The target is a GreA/GreB transcription elongation factor C-terminal domain-containing protein from Desulfatitalea.

Target sequence: MQRKTIYITENDKARLDWLMLFSDLFKERDRKTMRKLNYEISQGCVVRAEQIPPDVVTTHSRVVLQEIGGDAEFTTTLVFPEEADDSENRVSILTAIGTALIGCKTGDIIECGAAGGVRRLMVKKTSYAHSAVPQEQDNAHGA

Starting design, a 65-residue minibinder: NLSEEDLKKYKKRGQKLIKRVRKILEKDAKKKGYSEEFAKELFDWAEKIIFFVVKEQIEEEKANQ

Predicted starting complex, target first:
């Protein structure tokens, strides 16, 4: 199987699906990013939050990143666009860094644009941030 | 943190877009069989996304002036 299997909760998948339904409201660059992301996630698994592997980055993951060639370490949380907040290090999945991080595992290195050129960042640690909404469906519901 | 003028544009455009998009989303929620509670959570989220889009549009218009 492929090395990068994307995992996403049912709630976040539903949000992505609705985001796609009104994607025409977004600018062209975001629409291209949204289509790419939608395709990659459609190849993945929809799971309950507790089934997300602990070393995989997905929506609402908290990620510790280390800059290659330096000692700088920082933490970011991947969120949907309306949740983005630079002061809280909450980064939209539609940004270059957000798109690059989805599906990564601990130890992976990404390259992204930044002030002063291209930065190389290693995924040092990932953990699942608290969900904004409870997951409703489980196996007991579906019988 | 929006100016008063920008805040008026934000609210007016947001409300107009929400009305337009709501019918589409209600139809999709029925098609997918979402519970009323789950659909309400998604609608509340979608309104936040609509206002996010409007804010970006206003900011882009100001940058192009």
């Amino acid at each position: 199987m492929q090395r990068k299997t994307i995992y996403i909760t049912e709630n976040d998948k539903a949000r992505l699906d609705w985001l796609m339904l009104f994607s025409d409201l977004f600018k062209e660059r975001d629409r291209k990013t949204m289509r790419k992301l939608n395709y990659e996630i459609s190849q993945g698994c929809v799971v309950r939050a507790e089934q997300i592997p602990p070393d995989v980055v997905t929506t609402h993951s908290r990620v510790v990143l280390q800059e290659i060639g330096g000692d700088a370490e920082f933490t970011t949380t991947l969120v949907f666009p309306e949740e983005a907040d630079d002061s809280e290090n909450r980064v939209s999945i539609l940004t270059a860094i957000g798109t690059a991080l989805i599906g990564c595992k601990t130890g992976d290195i990404i390259e992204c644009g930044a002030a002063g050129g291209v930065r190389r960042l290693m995924v040092k640690k990932t953990s699942y941030a608290h969900s904004a909404v409870p997951q409703e469906q489980d196996n007991a519901h579906g019988a | 943190n929006l100016s008063e003028e920008d805040l008026k544009k934000y609210k007016k455009r947001g409300q107009k877009l929400i009305k337009r998009v709501r019918k589409i989303l209600e139809k999709d929620a029925k098609k997918k069989g979402y519970s009323e509670e789950f659909a309400k959570e998604l609608f509340d989220w979608a309104e936040k996304i609509i206002f996010f889009v409007v804010k970006e549009q206003i900011e882009e218009e100001k940058a192009n002036q």

The site runs along a target helix bearing A14, W18, L19, L21, F22 and L25, bordered by polar N11, R15, D17 and D24. It extends to loop residues F26 and K27 and to a patch formed by F80, P81 and E82. The binder faces it with two helices and their connecting loop.

All structures and binding outcomes here come from a structure prediction model, not from measurement. Mutations are always in the binder, and each mutant is built from, and compared with, the best design so far.

## Mutant 1

What does F43L/I49R/Q57M, all in helix 2, do to binding?

Prediction: It is expected to reduce affinity greatly. Binder I49 normally lies against target L19, F22 and E82, and binder F43 against target W18. The mutant cannot be placed reliably, so its contacts are unknown, but arginine plausibly fares badly in such greasy surroundings. The starting design stays.

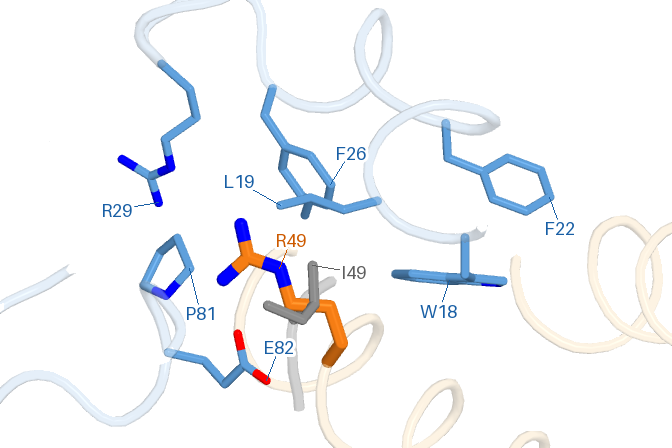
I49R near target L19, F22 and E82, with the old side chain gray, the new one orange and target residues blue. Only one of the repeated predictions is pictured each time, with dashes for its possible hydrogen bonds; the description keeps to bonds found in a majority of the models.

## Mutant 2

How does W45Q/F52W/E60M fare?

Prediction: Predicted binding is weaker. Binder W45 spans target R15, L19, F80 and E82, hydrogen-bonding to E82, whereas glutamine touches and hydrogen-bonds to R15 alone. Binder W52 adds contact with target F26 and binder M60 rests on target K27, but these gains apparently cannot replace the broad ring at 45.

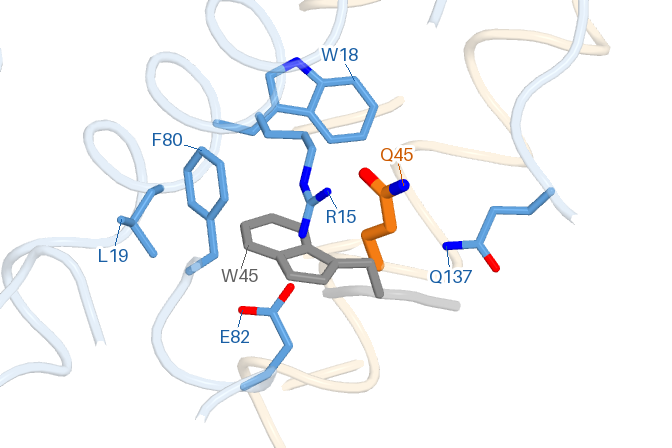
W45Q beside target R15, L19, F80 and E82.

## Mutant 3

What follows from L25F/I49K/I50F, which alters both helices?

Prediction: Predicted affinity falls sharply, and no dependable complex emerges. Lysine brings charge to the place where binder I49 meets target L19 and F22, while phenylalanine may crowd the space binder L25 fills against target W18 and F22. Binder I50 has no lasting target contact to lose. The three effects cannot be separated.

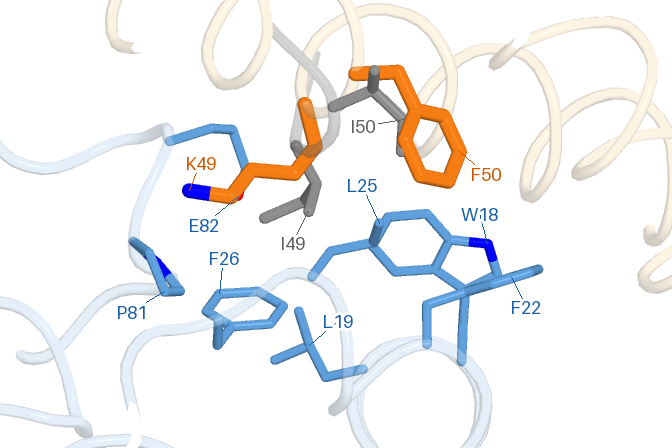
I49K and I50F with target L19, F22, L25 and F26.

## Mutant 4

Does A29Y/F43H/K48M change affinity?

Prediction: It is predicted to be damaging. Binder F43 leans on target W18 and binder A29 grazes it, but neither replacement holds a target contact. Binder position 48 only brushes target E82 either way. Poorer coverage of the target tryptophan is the likely cost.

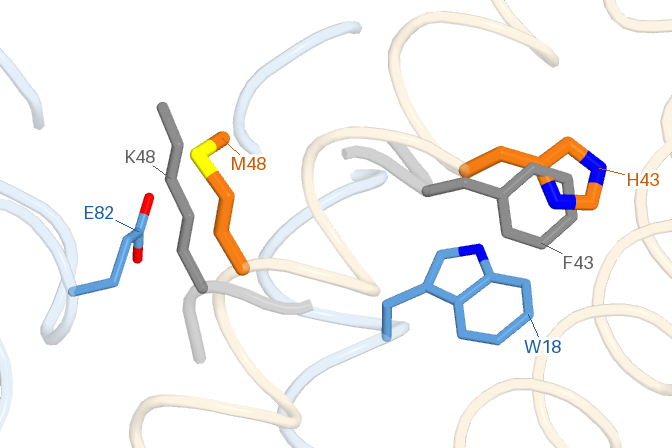
K48M and F43H with target W18 and E82.

## Mutant 5

What happens with K32R/Y34F/A39Q, in and around the binder's loop?

Prediction: It is predicted to be tolerated, with about the same affinity, and is not carried forward. Binder R32 preserves the salt bridge to target D17, and binder F34 keeps a ring against target W18 while also reaching A14. Binder position 39 loses only a glancing touch. Conserving charge and aromatic character seems sufficient here.

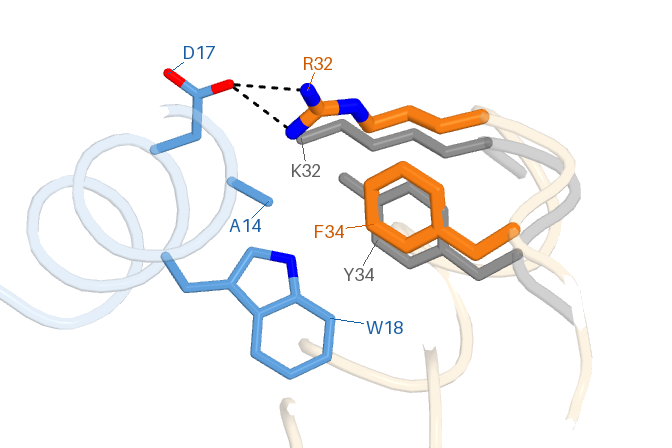
Y34F and K32R beside target A14, D17 and W18.

## Mutant 6

What is the effect of K32S/L42V/F43L?

Prediction: Predicted binding is much weaker. Binder S32 loses the salt bridge to target D17, binder V42 keeps target W18 but no longer reaches A14, and binder L43 loses W18. Binder W45 also trades target F80 for W18. All three new side chains are smaller, which probably leaves this end of the site poorly covered.

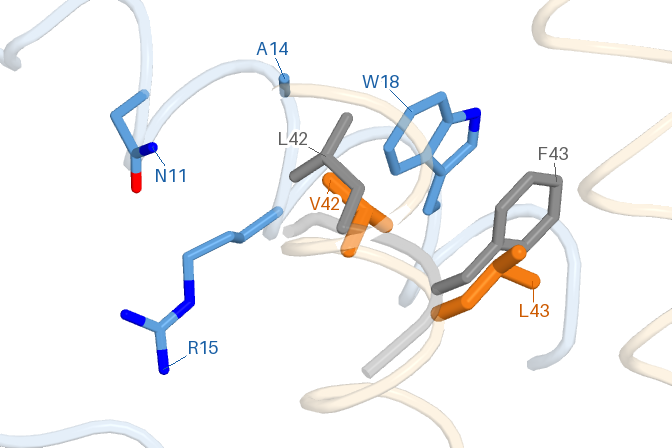
L42V and F43L near target A14, R15 and W18.

## Mutant 7

How does binding respond to L17I/I49K/Q57K?

Prediction: Predicted affinity decreases greatly. Binder K49 forms a salt bridge with target E82 and touches F26, but gives up L19 and F22, while binder F52 loses target P81 and E82. Binder I17 sits more firmly on target L25, which binder position 57 still only skims. The new ion pair appears to be a poor exchange for hydrophobic packing.

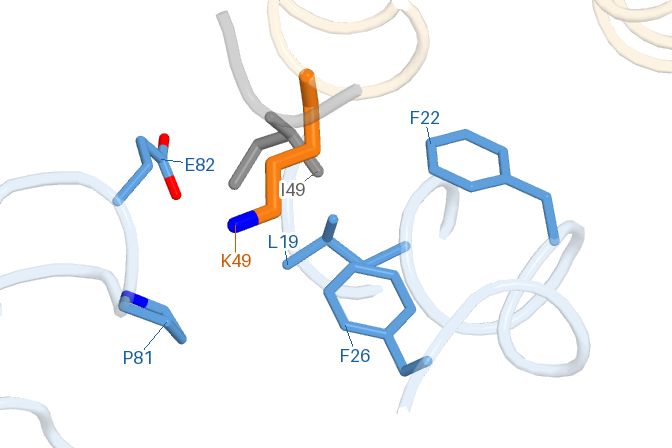
I49K among target L19, F22, F26, P81 and E82.

## Mutant 8

What does K27E/F52H/Q57D do?

Prediction: It is expected to enhance affinity. Histidine at binder 52 retains phenylalanine's contacts with target P81 and E82 and adds a hydrogen bond to the P81 backbone. Binder D57 swaps a faint touch on target L25 for a salt bridge with target K27. Binder position 27 stays off the interface. Both new polar interactions plausibly help, though neither is tested alone. With all three mutations, this becomes the best design so far.

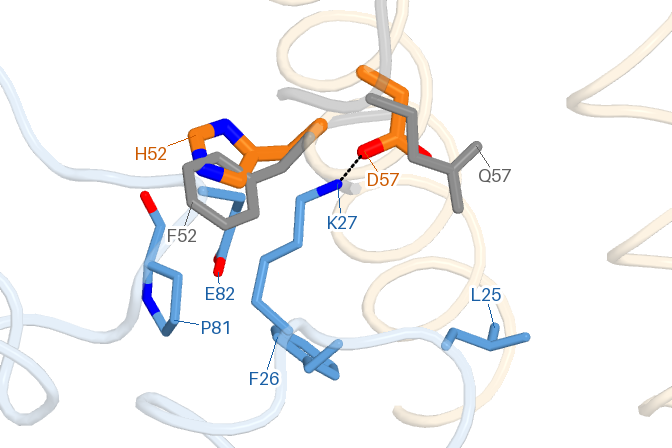
F52H and Q57D with target L25, K27, P81 and E82.

## Mutant 9

How does D28W/H52R/V53W compare?

Prediction: Predicted affinity falls steeply. Binder W53 reaches beyond target F26 to L19, F22 and M34, and binder R52 still hydrogen-bonds to the target backbone. However, binder W28 lacks aspartate's hydrogen bond to target W18, binder L25 loses target L21 and F22, and a salt bridge from binder R20 to target D24 disappears. The large rings may push helix 1 out of position.

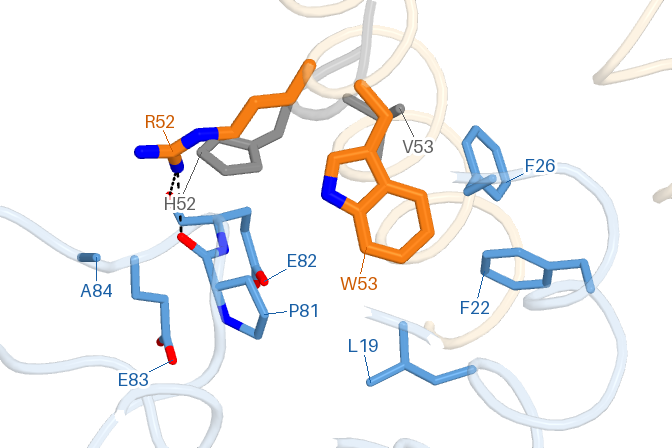
V53W and H52R near target F22, F26, P81 and E82.

## Mutant 10

What comes of K32Y/F38M/E60D?

Prediction: It is predicted to be severely damaging. Two salt bridges go, binder K32 to target D17 and binder E60 to target K27, although the shorter D60 still touches K27. Methionine at binder 38 loses the ring's contacts with target N11 and A14. Loosening both ends of the interface together may explain the size of the drop.

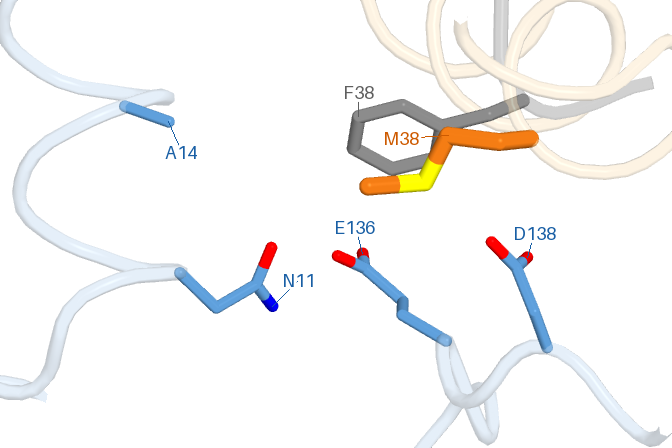
F38M beside target N11 and A14.

## Mutant 11

What is expected of L17R/R20N/W45L?

Prediction: Predicted binding is far weaker, with no trustworthy arrangement of the complex. The mutations replace binder L17, which rests on target L25, binder R20, which pairs with target D24, and binder W45, which covers target R15, L19 and F80 and hydrogen-bonds to E82. Losing tryptophan is a reasonable suspect given mutant 2, but the helix 1 changes may contribute.

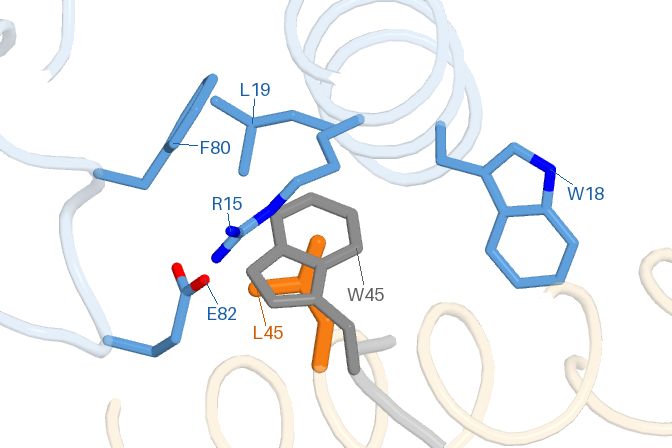
W45L with target R15, L19, F80 and E82.

## Mutant 12

Does L42A/F43V/E60S alter binding?

Prediction: It is expected to reduce affinity. Binder A42 retains target W18 but loses A14, binder V43 falls short of W18, and binder S60 cannot form the salt bridge with target K27. The link from binder K32 to target D17 also goes. Binder F38 gains contact with target W18, apparently too little to compensate.

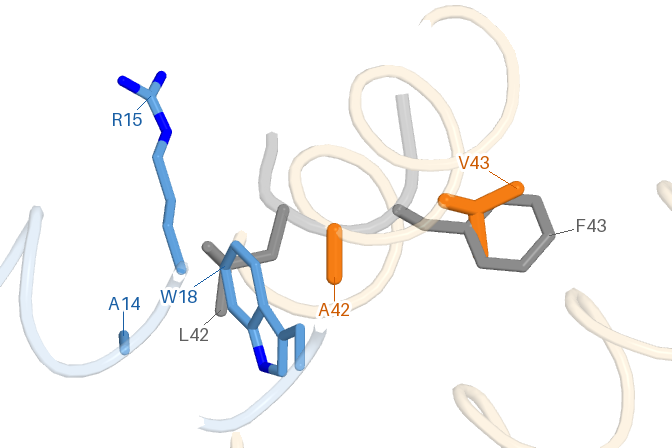
L42A and F43V near target A14, R15 and W18.

## Mutant 13

How does K32I/G33Y/A46Y fare?

Prediction: Predicted affinity decreases. Where binder A46 touches target F22, tyrosine also reaches W18, L19 and L25. Yet binder D28 loses its hydrogen bond to target W18 and its contact with L21, and binder I32 forfeits the salt bridge to target D17. Binder Y33 adds no stable contact. As in mutant 9, central bulk may displace helix 1.

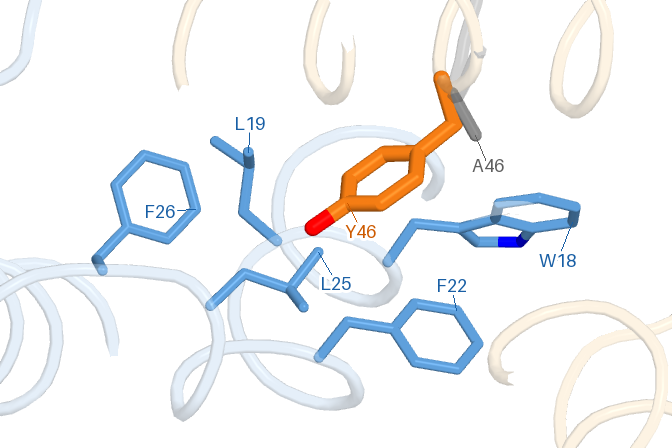
A46Y among target W18, L19, F22 and L25.

## Mutant 14

What results from Y34M/F38N/V53F?

Prediction: Predicted binding is much weaker. Binder N38 loses target N11 and A14, while binder M34 and F53 merely keep their predecessors' partners, target W18 and F26. Elsewhere, binder R20, L25 and I49 lose target D24, L21 and F26, respectively. Removing a ring at one end and adding one at the other may unsettle the fit.

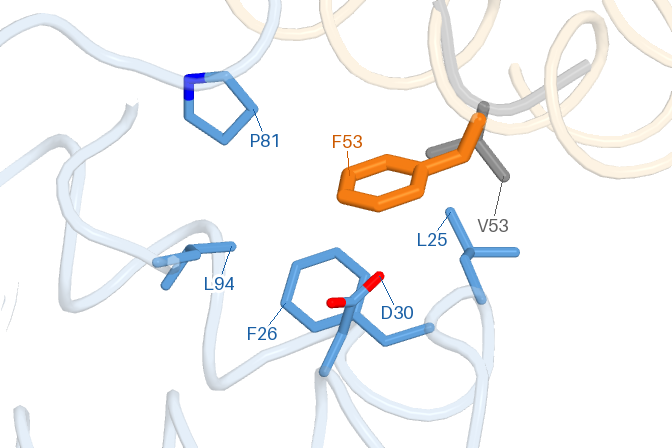
V53F near target L25, F26 and P81.

## Mutant 15

What is the effect of V21H/K48R/I50M?

Prediction: Predicted affinity rises. Binder V21 only grazes target F22, whereas histidine lies against both F22 and L25. Binder M50 also settles on target F22, where isoleucine just brushed target L25. Fuller coverage of this hydrophobic patch probably outweighs two apparent costs: binder position 48 leaves target E82 and sits near the like-charged R15, and binder R20 loses its salt bridge to target D24. All three mutations pass into the best design so far.

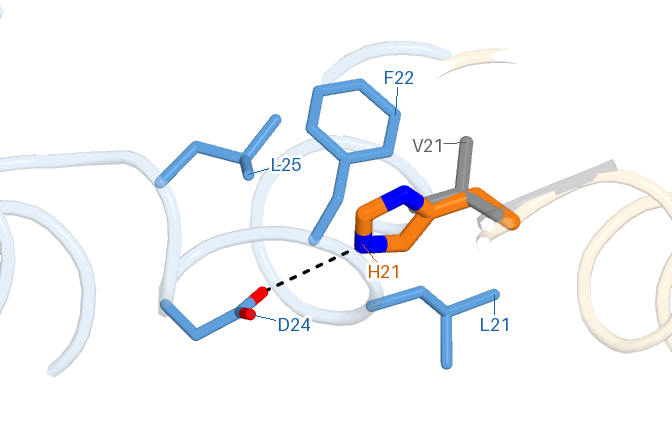
V21H beside target L21, F22, D24 and L25.

## Mutant 16

What happens with S35E/F38Y/D57E?

Prediction: Predicted affinity is essentially unchanged, and the mutations are not kept. Binder Y38 exchanges packing against target N11 and A14 for a hydrogen bond to N11. Binder position 35 stays clear of the target, and position 57 loses what is by now only a slight contact with target K27. Binder R20 regains target D24, so small gains and losses seem to cancel.

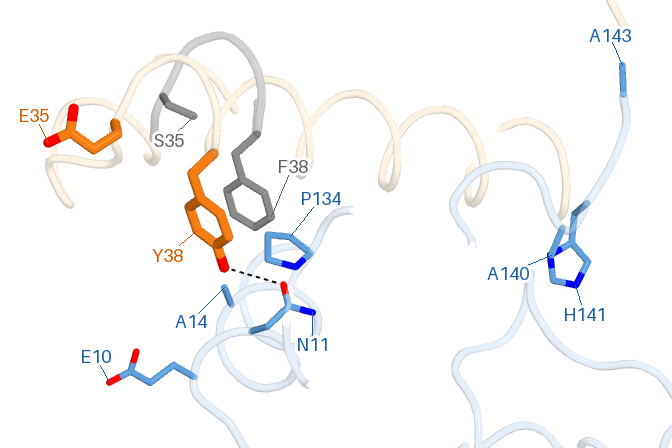
F38Y and S35E with target E10, N11 and A14.

## What the predictions favor

The best design overall is mutant 15, which carries V21H/K27E/K48R/I50M/F52H/Q57D. Its interface is modelled with confidence, and its predicted binding is far stronger than that of the starting design.

Final sequence: NLSEEDLKKYKKRGQKLIKRHRKILEEDAKKKGYSEEFAKELFDWAERIMFHVVKEDIEEEKANQ

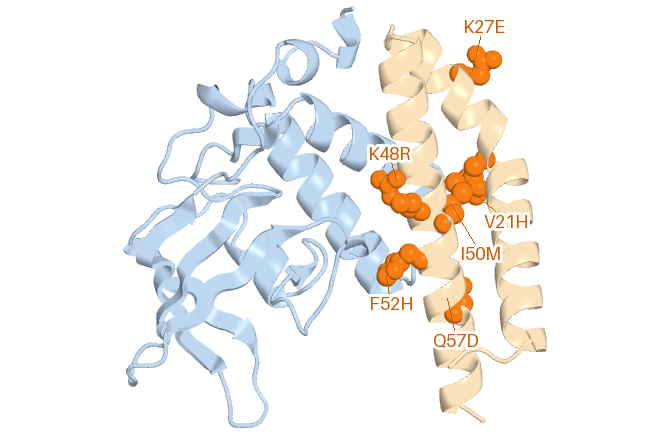
The whole final complex, with the target pale blue, the binder pale orange and side chains that differ from the start as orange spheres.

Because mutations come in groups, preferences at single positions are inferences. At the center, the predictions favor close hydrophobic coverage of target W18, L19 and F22, using binder L25, L42 and F43, tryptophan at 45, a small residue at 46 and an aliphatic one at 49. Binder H21 and M50 extend the coverage of target F22, and a compact valine at binder 53 suits target L25 and F26.

Around the rim, they favor an aromatic ring at binder 38 by target N11, a hydrogen-bond acceptor at binder 28 for target W18, and histidine at binder 52 for the target P81 backbone. A positive side chain at binder 32 matches target D17, and acidic ones at binder 60 and perhaps 57 match target K27.

The predictions argue against positive charge at binder 49, replacing W45, shrinking 42 or 43, removing the ring at 38, and placing large rings at 46 or 53. Added contacts appear to help only when the existing core stays seated.